# Designing a minibinder for tRNA 2-selenouridine synthase

The target is tRNA 2-selenouridine synthase from Gammaproteobacteria.

Target sequence: MSELTQIAAADFSRLFAENIPLIDTRAPVEFTQGAFPNADSLPLMSDDQRTLVGTCYKNHGQQAAINLGHKLLQESGKQQRVDGWIKFIKKHPNGAIYCFRGGLRSQISQQWIFDKSGIDYPRITGGYKALRRFLLDETDRIMGQITPIIIGGQTGCGKTLLLDKLQNKIDLEALANHRGSAFGNTTTKQPTQINFENSLAIALIKQQKSVLLFEDEGANVGTVHIPKCVQAKTAGAKLILLEATLEQRLEVSMDAYVVNMQKDFKAQDGENGFDNFANYWLESLQKIQKRLGLERYKSLLIMVNDALTRYQKQGDNSGFYPVIETLLIDYYDPMYDYQIQKKMDRVVFKGDSDAILHYLKDKVK

Starting binder: MAKNLEINVTFPSDERAIIYVRNEYLEGSAEVFKENGKFVAELGVLDETEKRRLGPYDTLEEAVTAGIKAFIEIAEERE

Predicted structure:
Amino acid sequence: MSELTQIAAADFSRLFAENIPLIDTRAPVEFTQGAFPNADSLPLMSDDQRTLVGTCYKNHGQQAAINLGHKLLQESGKQQRVDGWIKFIKKHPNGAIYCFRGGLRSQISQQWIFDKSGIDYPRITGGYKALRRFLLDETDRIMGQITPIIIGGQTGCGKTLLLDKLQNKIDLEALANHRGSAFGNTTTKQPTQINFENSLAIALIKQQKSVLLFEDEGANVGTVHIPKCVQAKTAGAKLILLEATLEQRLEVSMDAYVVNMQKDFKAQDGENGFDNFANYWLESLQKIQKRLGLERYKSLLIMVNDALTRYQKQGDNSGFYPVIETLLIDYYDPMYDYQIQKKMDRVVFKGDSDAILHYLKDKVK
Amino acid sequence: MAKNLEINVTFPSDERAIIYVRNEYLEGSAEVFKENGKFVAELGVLDETEKRRLGPYDTLEEAVTAGIKAFIEIAEERE
């Protein structure tokens, strides 16, 4: 019998650049800890079965673990697993399948698919671990080769809106699912560190240009850490400052933190949406209580509660304008001014969105 | 001694921490959180399905320290 097809490291760059669909046969908890954005969790074993096999491996060695695995799979609905994989394959005929190290789990899954359907669906040589290593190495390699430019600016200046108009960018906040401040959470959880790093690597692989634009970020974005190679490469990079009037910054902030957040909570949580939106504001404000000081925190808390009541009862969000203005002027702008003074020698251009887009036409090739 | 173990800790709040570790032999993460007035750490290792639970501890810092020490031991066992 001929050995079934494998996809080796020479094809990994294409695999990620083209979003080639993947079947992840690892246990559900393994997938949750870290996986690839182009992978679907279609496990060979449940978490409980994988635990039993893992314990058996530790206590009785590899052959005993293999024997137990086969027994458990015969008892637990082999047919349903194979049918699920074949359904995926019919949707994605040019995909591949993997387990952790490219061993028996993916070989068994590949063989069962072939036995049922006649389809030789490729498995990944070295499995998850080889793909993960490849992405880590690609991040280091690509960051070593590109010229970064950093987009900075005061809170609410519209950096995200500007980045949305650019192709040669790495949007760290989008990859992290977090806007980089105490109010930075969205309605959904941030990725695991592994998922963040995998998505970052894939975004880098897809870039065609030698000059890449990044946001001005610290070492962390919420719960995720920016890789050291990214931090090192961007630390001395040229800086472009996005300028906006206070009025523009107020409108951008109202849209981002009030209008869109309330809309997103309602879409996600229905009748509980407004309460969850209110909790988001109250919890976010509490995160900065100590730095605001007791008097300012109490004043803002009263204003926020009033703004929330008006918004809930009357659909009137205008009570948030003075809250946001106070936060921008009294809290965020002094912090920004302190940080930007350390970087002034790196600034090569300042302007509004249109001016920066014009400036970049001559620099991004 | 765990060779070249990268350790990153982030603090989403005063009562939560996320530990991430990586080297040639180990990749894993832990969530540290408050439960019944005390702190616990739940550790996951990428190629394992069982989570390891540490605690309870009186402070967030004690729980984070315990989690880091546990990952160092796991990494050393795998070397």
């Amino acid at each position: 019998m001929s050995e079934l097809t494998q996809i080796a490291a020479a094809d990994f760059s294409r695999l990620f650049a083209e979003n080639i669909p993947l079947i992840d046969t690892r246990a559900p908890v393994e997938f949750t800890q870290g996986a690839f954005p182009n992978a679907d969790s279609l496990p060979l074993m449940s978490d409980d079965q994988r635990t039993l096999v893992g314990t058996c491996y530790k206590n009785h060695g590899q052959q005993a673990a293999i024997n137990l695995g086969h027994k458990l799979l015969q008892e637990s609905g082999k047919q349903q697993r194979v049918d699920g994989w074949i359904k995926f394959i019919k949707k994605h005929p040019n995909g591949a399948i993997y387990c952790f190290r490219g061993g028996l789990r993916s070989q068994i899954s590949q063989q069962w698919i072939f036995d049922k359907s006649g389809i030789d669906y490729p498995r990944i040589t070295g499995g998850y671990k080889a793909l993960r290593r490849f992405l880590l190495d690609e991040t280091d390699r690509i960051m070593g080769q590109i010229t970064p430019i950093i987009i900075g600016g005061q809170t609410g200046c519209g950096k995200t809106l500007l980045l949305d108009k650019l192709q040669n960018k790495i949007d760290l906040e989008a990859l992290a699912n977090h806007r980089g401040s105490a109010f930075g959470n969205t309605t959904t959880k941030q990725p695991t560190q592994i998922n963040f790093e995998n998505s970052l690597a894939i975004a880098l692989i897809k870039q065609q240009k030698s000059v890449l634009l990044f946001e001005d970020e610290g070492a962390n974005v919420g719960t995720v850490h920016i890789p050291k190679c990214v931090q090192a490469k961007t630390a001395g990079a040229k800086l472009i400052l996005l300028e906006a009037t206070l009025e523009q910054r107020l409108e951008v902030s109202m849209d981002a933190y009030v209008v869109n957040m309330q809309k997103d909570f309602k879409a996600q949580d229905g009748e509980n949406g407004f309460d969850n939106f209110a909790n988001y504001w109250l919890e976010s404000l509490q995160k900065i209580q100590k730095r605001l000081g007791l008097e300012r925190y109490k004043s803002l808390l009263i204003m926020v509660n009033d703004a929330l009541t008006r918004y809930q009862k009357q659909g009137d969000n205008s009570g948030f304008y003075p809250v946001i203005e106070t936060l921008l002027i009294d809290y965020y702008d002094p912090m920004y001014d302190y940080q930007i003074q350390k970087k002034m020698d790196r600034v090569v251009f300042k302007g509004d969105s249109d001016a920066i887009l014009h400036y970049l036409k001559d620099k991004v090739k | 001694m765990a060779k070249n173990l990268e350790i990153n800790v982030t603090f989403p709040s005063d009562e939560r921490a996320i530990i991430y570790v990586r080297n040639e032999y180990l990749e894993g993460s832990a969530e540290v959180f408050k439960e019944n007035g005390k702190f616990v750490a739940e550790l996951g290792v990428l190629d394992e399905t069982e989570k390891r639970r540490l605690g309870p501890y009186d402070t967030l810092e004690e729980a984070v320290t315990a989690g880091i020490k546990a990952f160092i031991e796991i990494a050393e066992e795998r070397e």

All structures and binding outcomes here are computational predictions, not measurements.

## The strands and their neighbouring loop

Problem 1. What happens when the binder receives E27F in strand 3 and L46F in the loop after strand 4?

Solution. Predicted affinity is far lower, and the starting design stays. Binder Glu27 formed a salt bridge with target Arg132 and touched Ile194, while binder Leu46 rested against target Phe100 and Tyr128. The variant cannot be placed reliably. Lost charge pairing or crowding could be responsible, but this trial cannot separate the mutations.

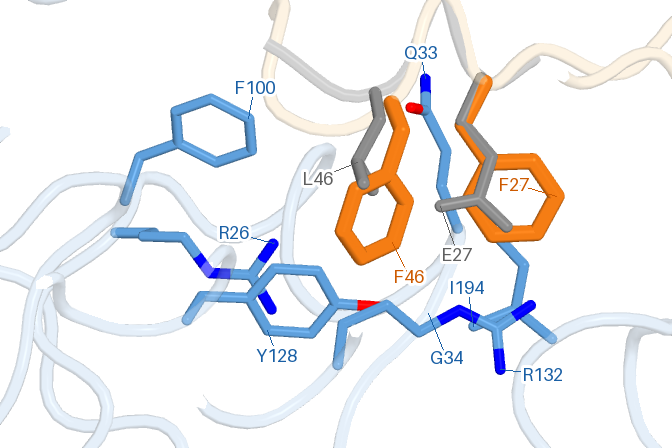
L46F and E27F are overlaid on the earlier pose near target Phe100, Tyr128 and Arg132, with old side chains gray, new ones orange and target residues blue. The close-ups each come from a single predicted structure, whose polar contacts are dashed; some don't hold up in repeat predictions, and the text doesn't count them.

Problem 2. How do I18H and R22Y, both in strand 2, affect the starting design?

Solution. The pair is predicted to impair binding and is dropped. Binder Ile18 lay against target Thr223, and binder Arg22 touched Leu136 and paired with Glu197. No dependable pose emerges. Histidine is more polar than isoleucine and tyrosine lacks arginine's charge, so either may be at fault.

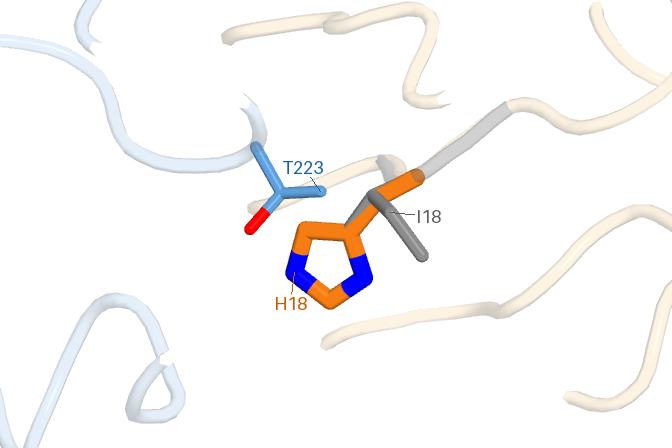
I18H is overlaid on the earlier pose beside target Thr223.

Problem 3. What does N8E, in strand 1, do?

Solution. Predicted affinity falls, so the mutation is not kept. Binder Asn8 touched target His225 and hydrogen-bonded to it. With glutamate the pose is uncertain, which suggests, without showing why, that a longer, charged side chain suits this spot poorly.

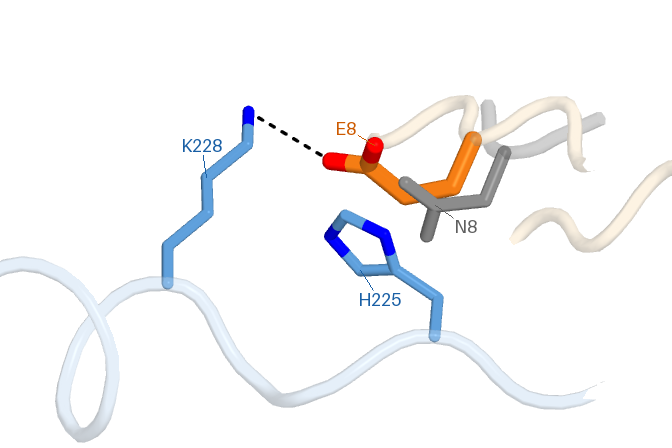
N8E is shown with target His225 and Lys228.

Problem 4. Does V45I, in strand 4, make a difference?

Solution. Predicted affinity is essentially unchanged, and the starting design remains. Either side chain only grazes target Gln33, so the added carbon probably has little to engage. Binder Arg22 also loses its salt bridge to target Glu197, at no evident cost.

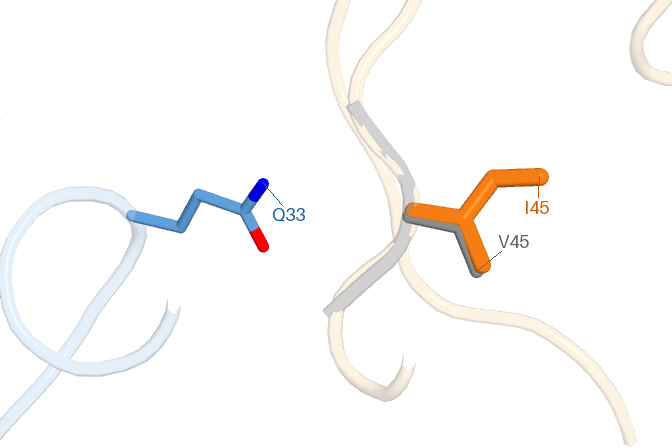
V45I is shown beside target Gln33.

## The loop after strand 4 and the first strands

Problem 5. What follows from combining N8Y in strand 1 with D47E in the loop?

Solution. Together they are predicted to improve binding greatly, giving a new best design so far. Binder Tyr8 gives up asparagine's hydrogen bond but lies against target His225 and Lys228. Binder Glu47 keeps the contact with target Phe100 and trades a backbone hydrogen bond to Arg50 for a salt bridge with Arg101. The ring's broad surface and the acid's longer reach could both help.

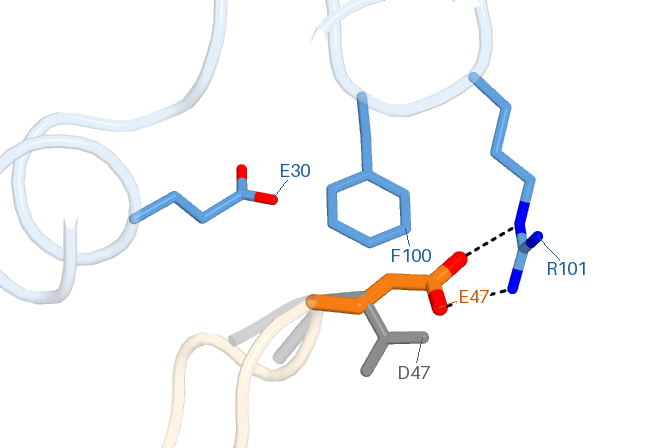
D47E is shown with target Glu30, Phe100 and Arg101.

Problem 6. How does this design respond to T49S in the loop?

Solution. Predicted affinity is lower, and Thr49 stays. Binder Thr49 touched target Val29 and Arg50 and hydrogen-bonded to Thr51. Serine keeps the last two interactions and adds a bond to the Thr51 backbone, but loses Val29. Threonine's methyl group appears to be worth more than the extra hydrogen bond.

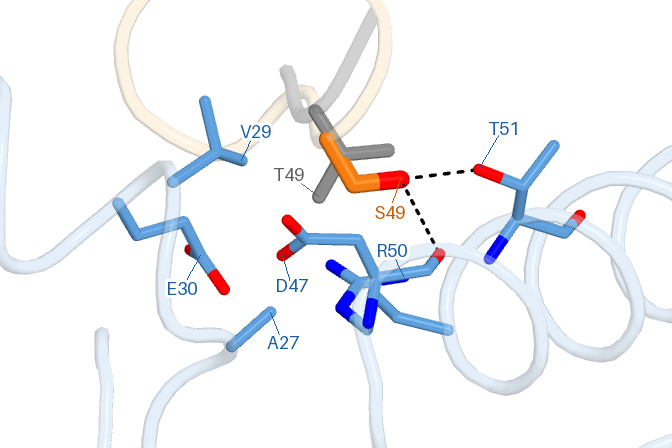
T49S is shown with target Val29, Arg50 and Thr51.

Problem 7. What about T49R at the same position?

Solution. This mutation is predicted to impair binding severely and is discarded. Binder Arg49 touches the target's Asp47 and forms a salt bridge with the target's Asp48, but abandons Val29, Arg50 and Thr51. Binder Glu50 also loses target Thr51. The new charge pair apparently cannot replace threonine's close fit.

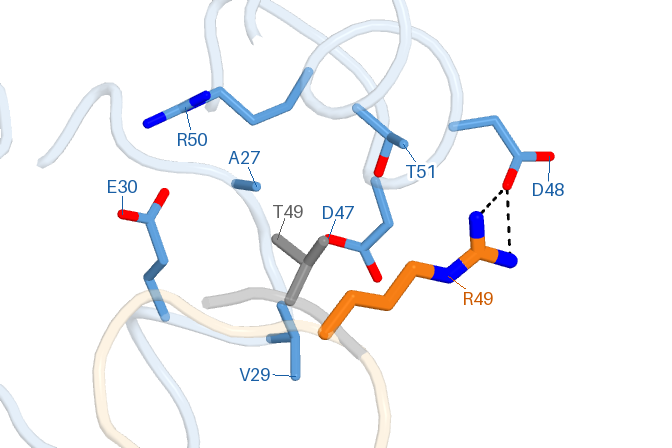
T49R is shown with target Val29, Asp47, Asp48, Arg50 and Thr51.

Problem 8. What is the effect of I18L in strand 2 with E47D in the loop?

Solution. Predicted binding is about level, so neither is adopted. Binder Leu18 meets target Thr223 as isoleucine did. Binder Asp47 loses the Arg101 salt bridge but regains its backbone bond to target Arg50. Elsewhere, binder Leu46 gains a backbone bond to target Gln33, while binder Tyr8 and Thr10 lose Lys228 and Asn220, respectively. This hints that Tyr8 mattered more than Glu47 in trial 5, though neither is tested alone.

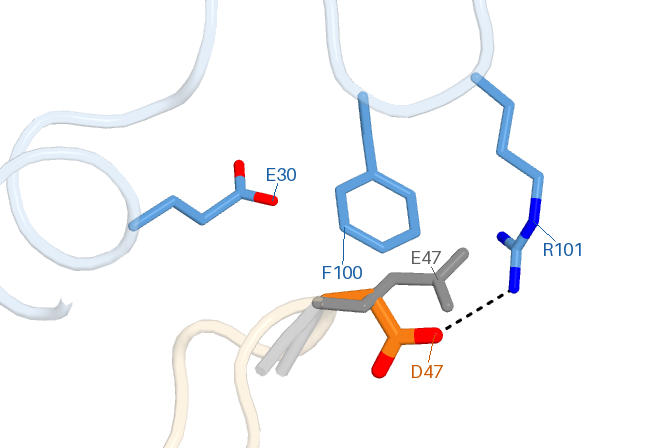
E47D is shown with target Glu30, Phe100 and Arg101.

## Across the sheet and the loop

Problem 9. How does G44R, in strand 4, change the best design so far?

Solution. Predicted affinity rises, and Arg44 is carried forward. Glycine hardly reached target Gln33, whereas arginine rests against it. No salt bridge appears, so the benefit probably comes from added contact surface.

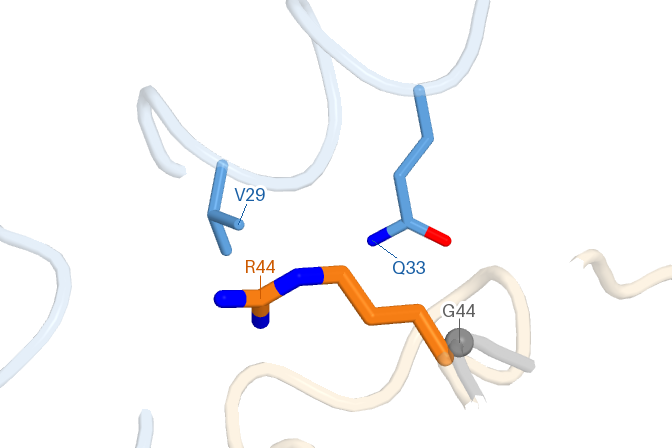
G44R is shown with target Val29 and Gln33.

Problem 10. What happens with Y8L in strand 1 plus L46T, E48H and T49H in the loop?

Solution. The set is predicted to impair binding sharply, and none of it is kept. Binder Leu46 nestled among target Gln33, Phe100, Tyr128 and Ile194, a patch that the smaller, polar threonine only skims. Binder Leu8 retains target His225 and adds Gln193, while binder Thr10 loses Asn220. Binder Glu48 barely met the target, and His48 makes no lasting contact. Binder His49 keeps threonine's partners, adding Glu30 and bonds to the target backbone. Lost packing at position 46 is a plausible cause, but is not isolated.

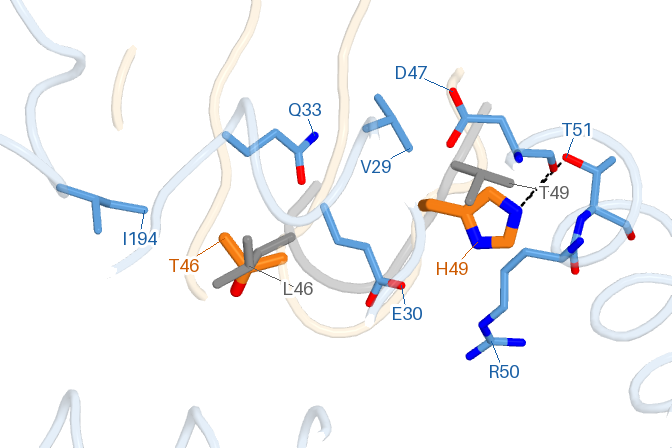
T49H and L46T are shown with target Val29, Gln33, Arg50, Thr51 and Ile194.

Problem 11. How does the binder fare with R16F and I18V in strand 2, S29L in strand 3 and E47D in the loop?

Solution. Predicted affinity is higher, and this becomes the best design so far. Binder Leu29 reaches target Gln33, where serine had no stable contact. Binder Phe16 brushes target Thr223, unlike the arginine before it, and Val18 preserves the packing there. Binder Asp47 keeps target Arg50 and Phe100 but loses Arg101. Elsewhere, binder Thr10 gains target His225, and binder Asp14 pairs with Lys290. Added nonpolar contact may help, but no single mutation can be credited.

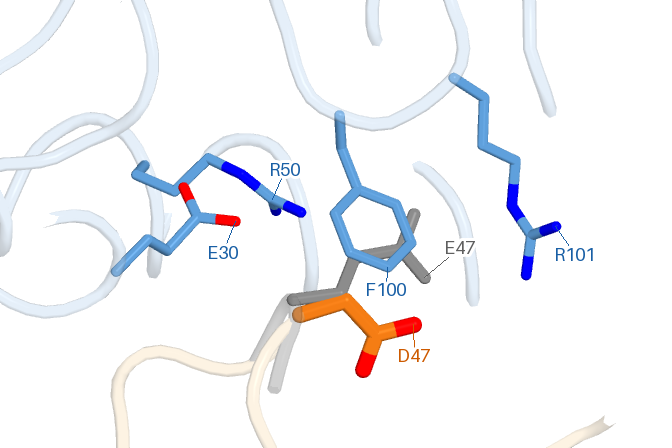
E47D is shown with target Glu30, Arg50, Phe100 and Arg101.

Problem 12. What results from Y8E in strand 1, R22K in strand 2, D47G in the loop and I72V in the helix?

Solution. Predicted affinity drops steeply, and all four are dropped. The variant has no trustworthy pose. The mutations remove the binder's ring against target His225, shorten the side chain paired with Glu197, and strip the one against Phe100. Binder Ile72 had no lasting target contact. Glutamate at position 8 echoes trial 3, but the cause remains unresolved.

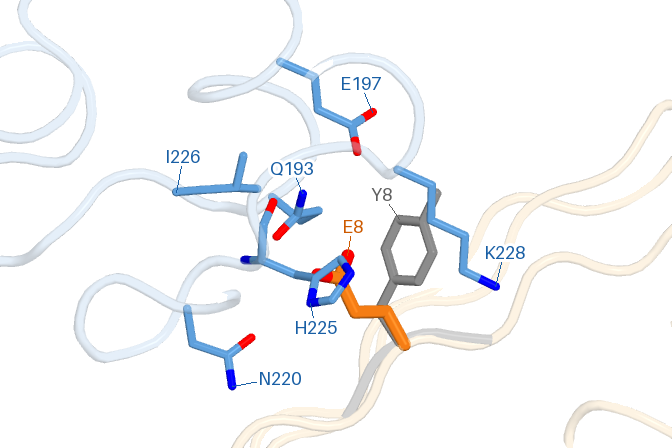
Y8E is overlaid on the earlier pose near target Gln193, His225 and Lys228.

Problem 13. What does D47I do alone in the loop?

Solution. It is predicted to impair binding, so binder Asp47 stays. Isoleucine still touches target Phe100, but the backbone bond to Arg50 disappears, and binder Leu46 loses Phe100. A branched, nonpolar residue may shift the loop in this charged neighbourhood.

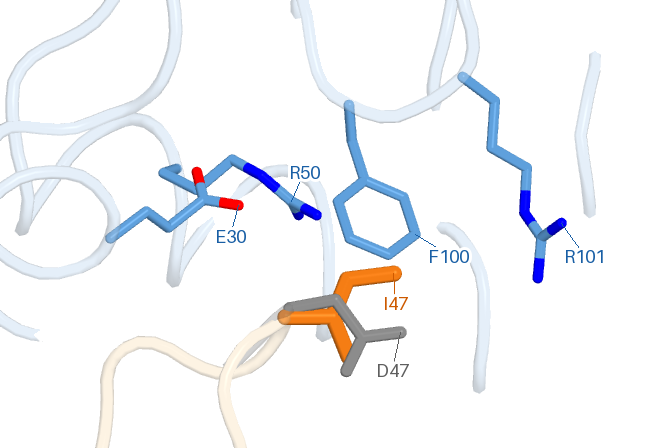
D47I is shown with target Glu30, Arg50, Phe100 and Arg101.

Problem 14. How does E27Y, in strand 3, turn out?

Solution. Predicted affinity is much lower, and Glu27 is retained. Binder Glu27 hydrogen-bonded to target Tyr128, paired with Arg132 and touched Ile194. Tyrosine yields no reliable pose. Consistent with trial 1, a bulky neutral ring seems a poor substitute for this carboxylate.

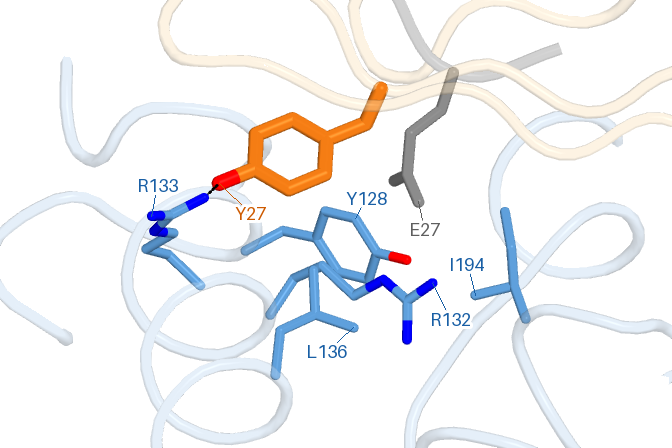
E27Y is shown with target Tyr128, Arg132 and Ile194.

## What the target wants

The best design overall comes from trial 11. It carries N8Y, R16F, I18V, S29L and G44R, with a confidently modelled interface and far higher predicted affinity than the start.

Final binder: MAKNLEIYVTFPSDEFAVIYVRNEYLEGLAEVFKENGKFVAELRVLDETEKRRLGPYDTLEEAVTAGIKAFIEIAEERE

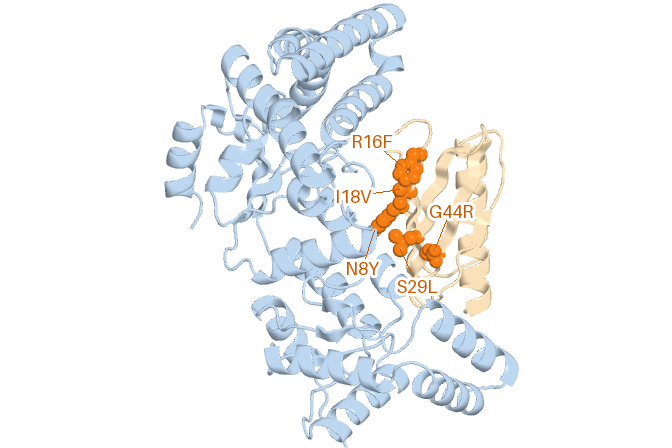
The final complex shows the target in pale blue and the binder in pale orange, with side chains that differ from the start as orange spheres.

On the binder's strands, the predictions favor an acid at position 27 facing target Arg132 and Tyr128, tyrosine at 8 against His225, and an aliphatic residue at 18 against Thr223. Arg44, and possibly Leu29, add useful surface against target Gln33. Binder Thr10 and Tyr20 also contact the target but are never varied.

In the loop, the predictions favor leucine at 46 against target Phe100 and Tyr128, aspartate or glutamate at 47, and threonine at 49 between target Val29 and Thr51.

They disfavor aromatic rings at 27, glutamate at 8, isoleucine at 47, and serine or arginine at 49. A new salt bridge or hydrogen bond is not predicted to pay when it comes at the expense of existing close packing.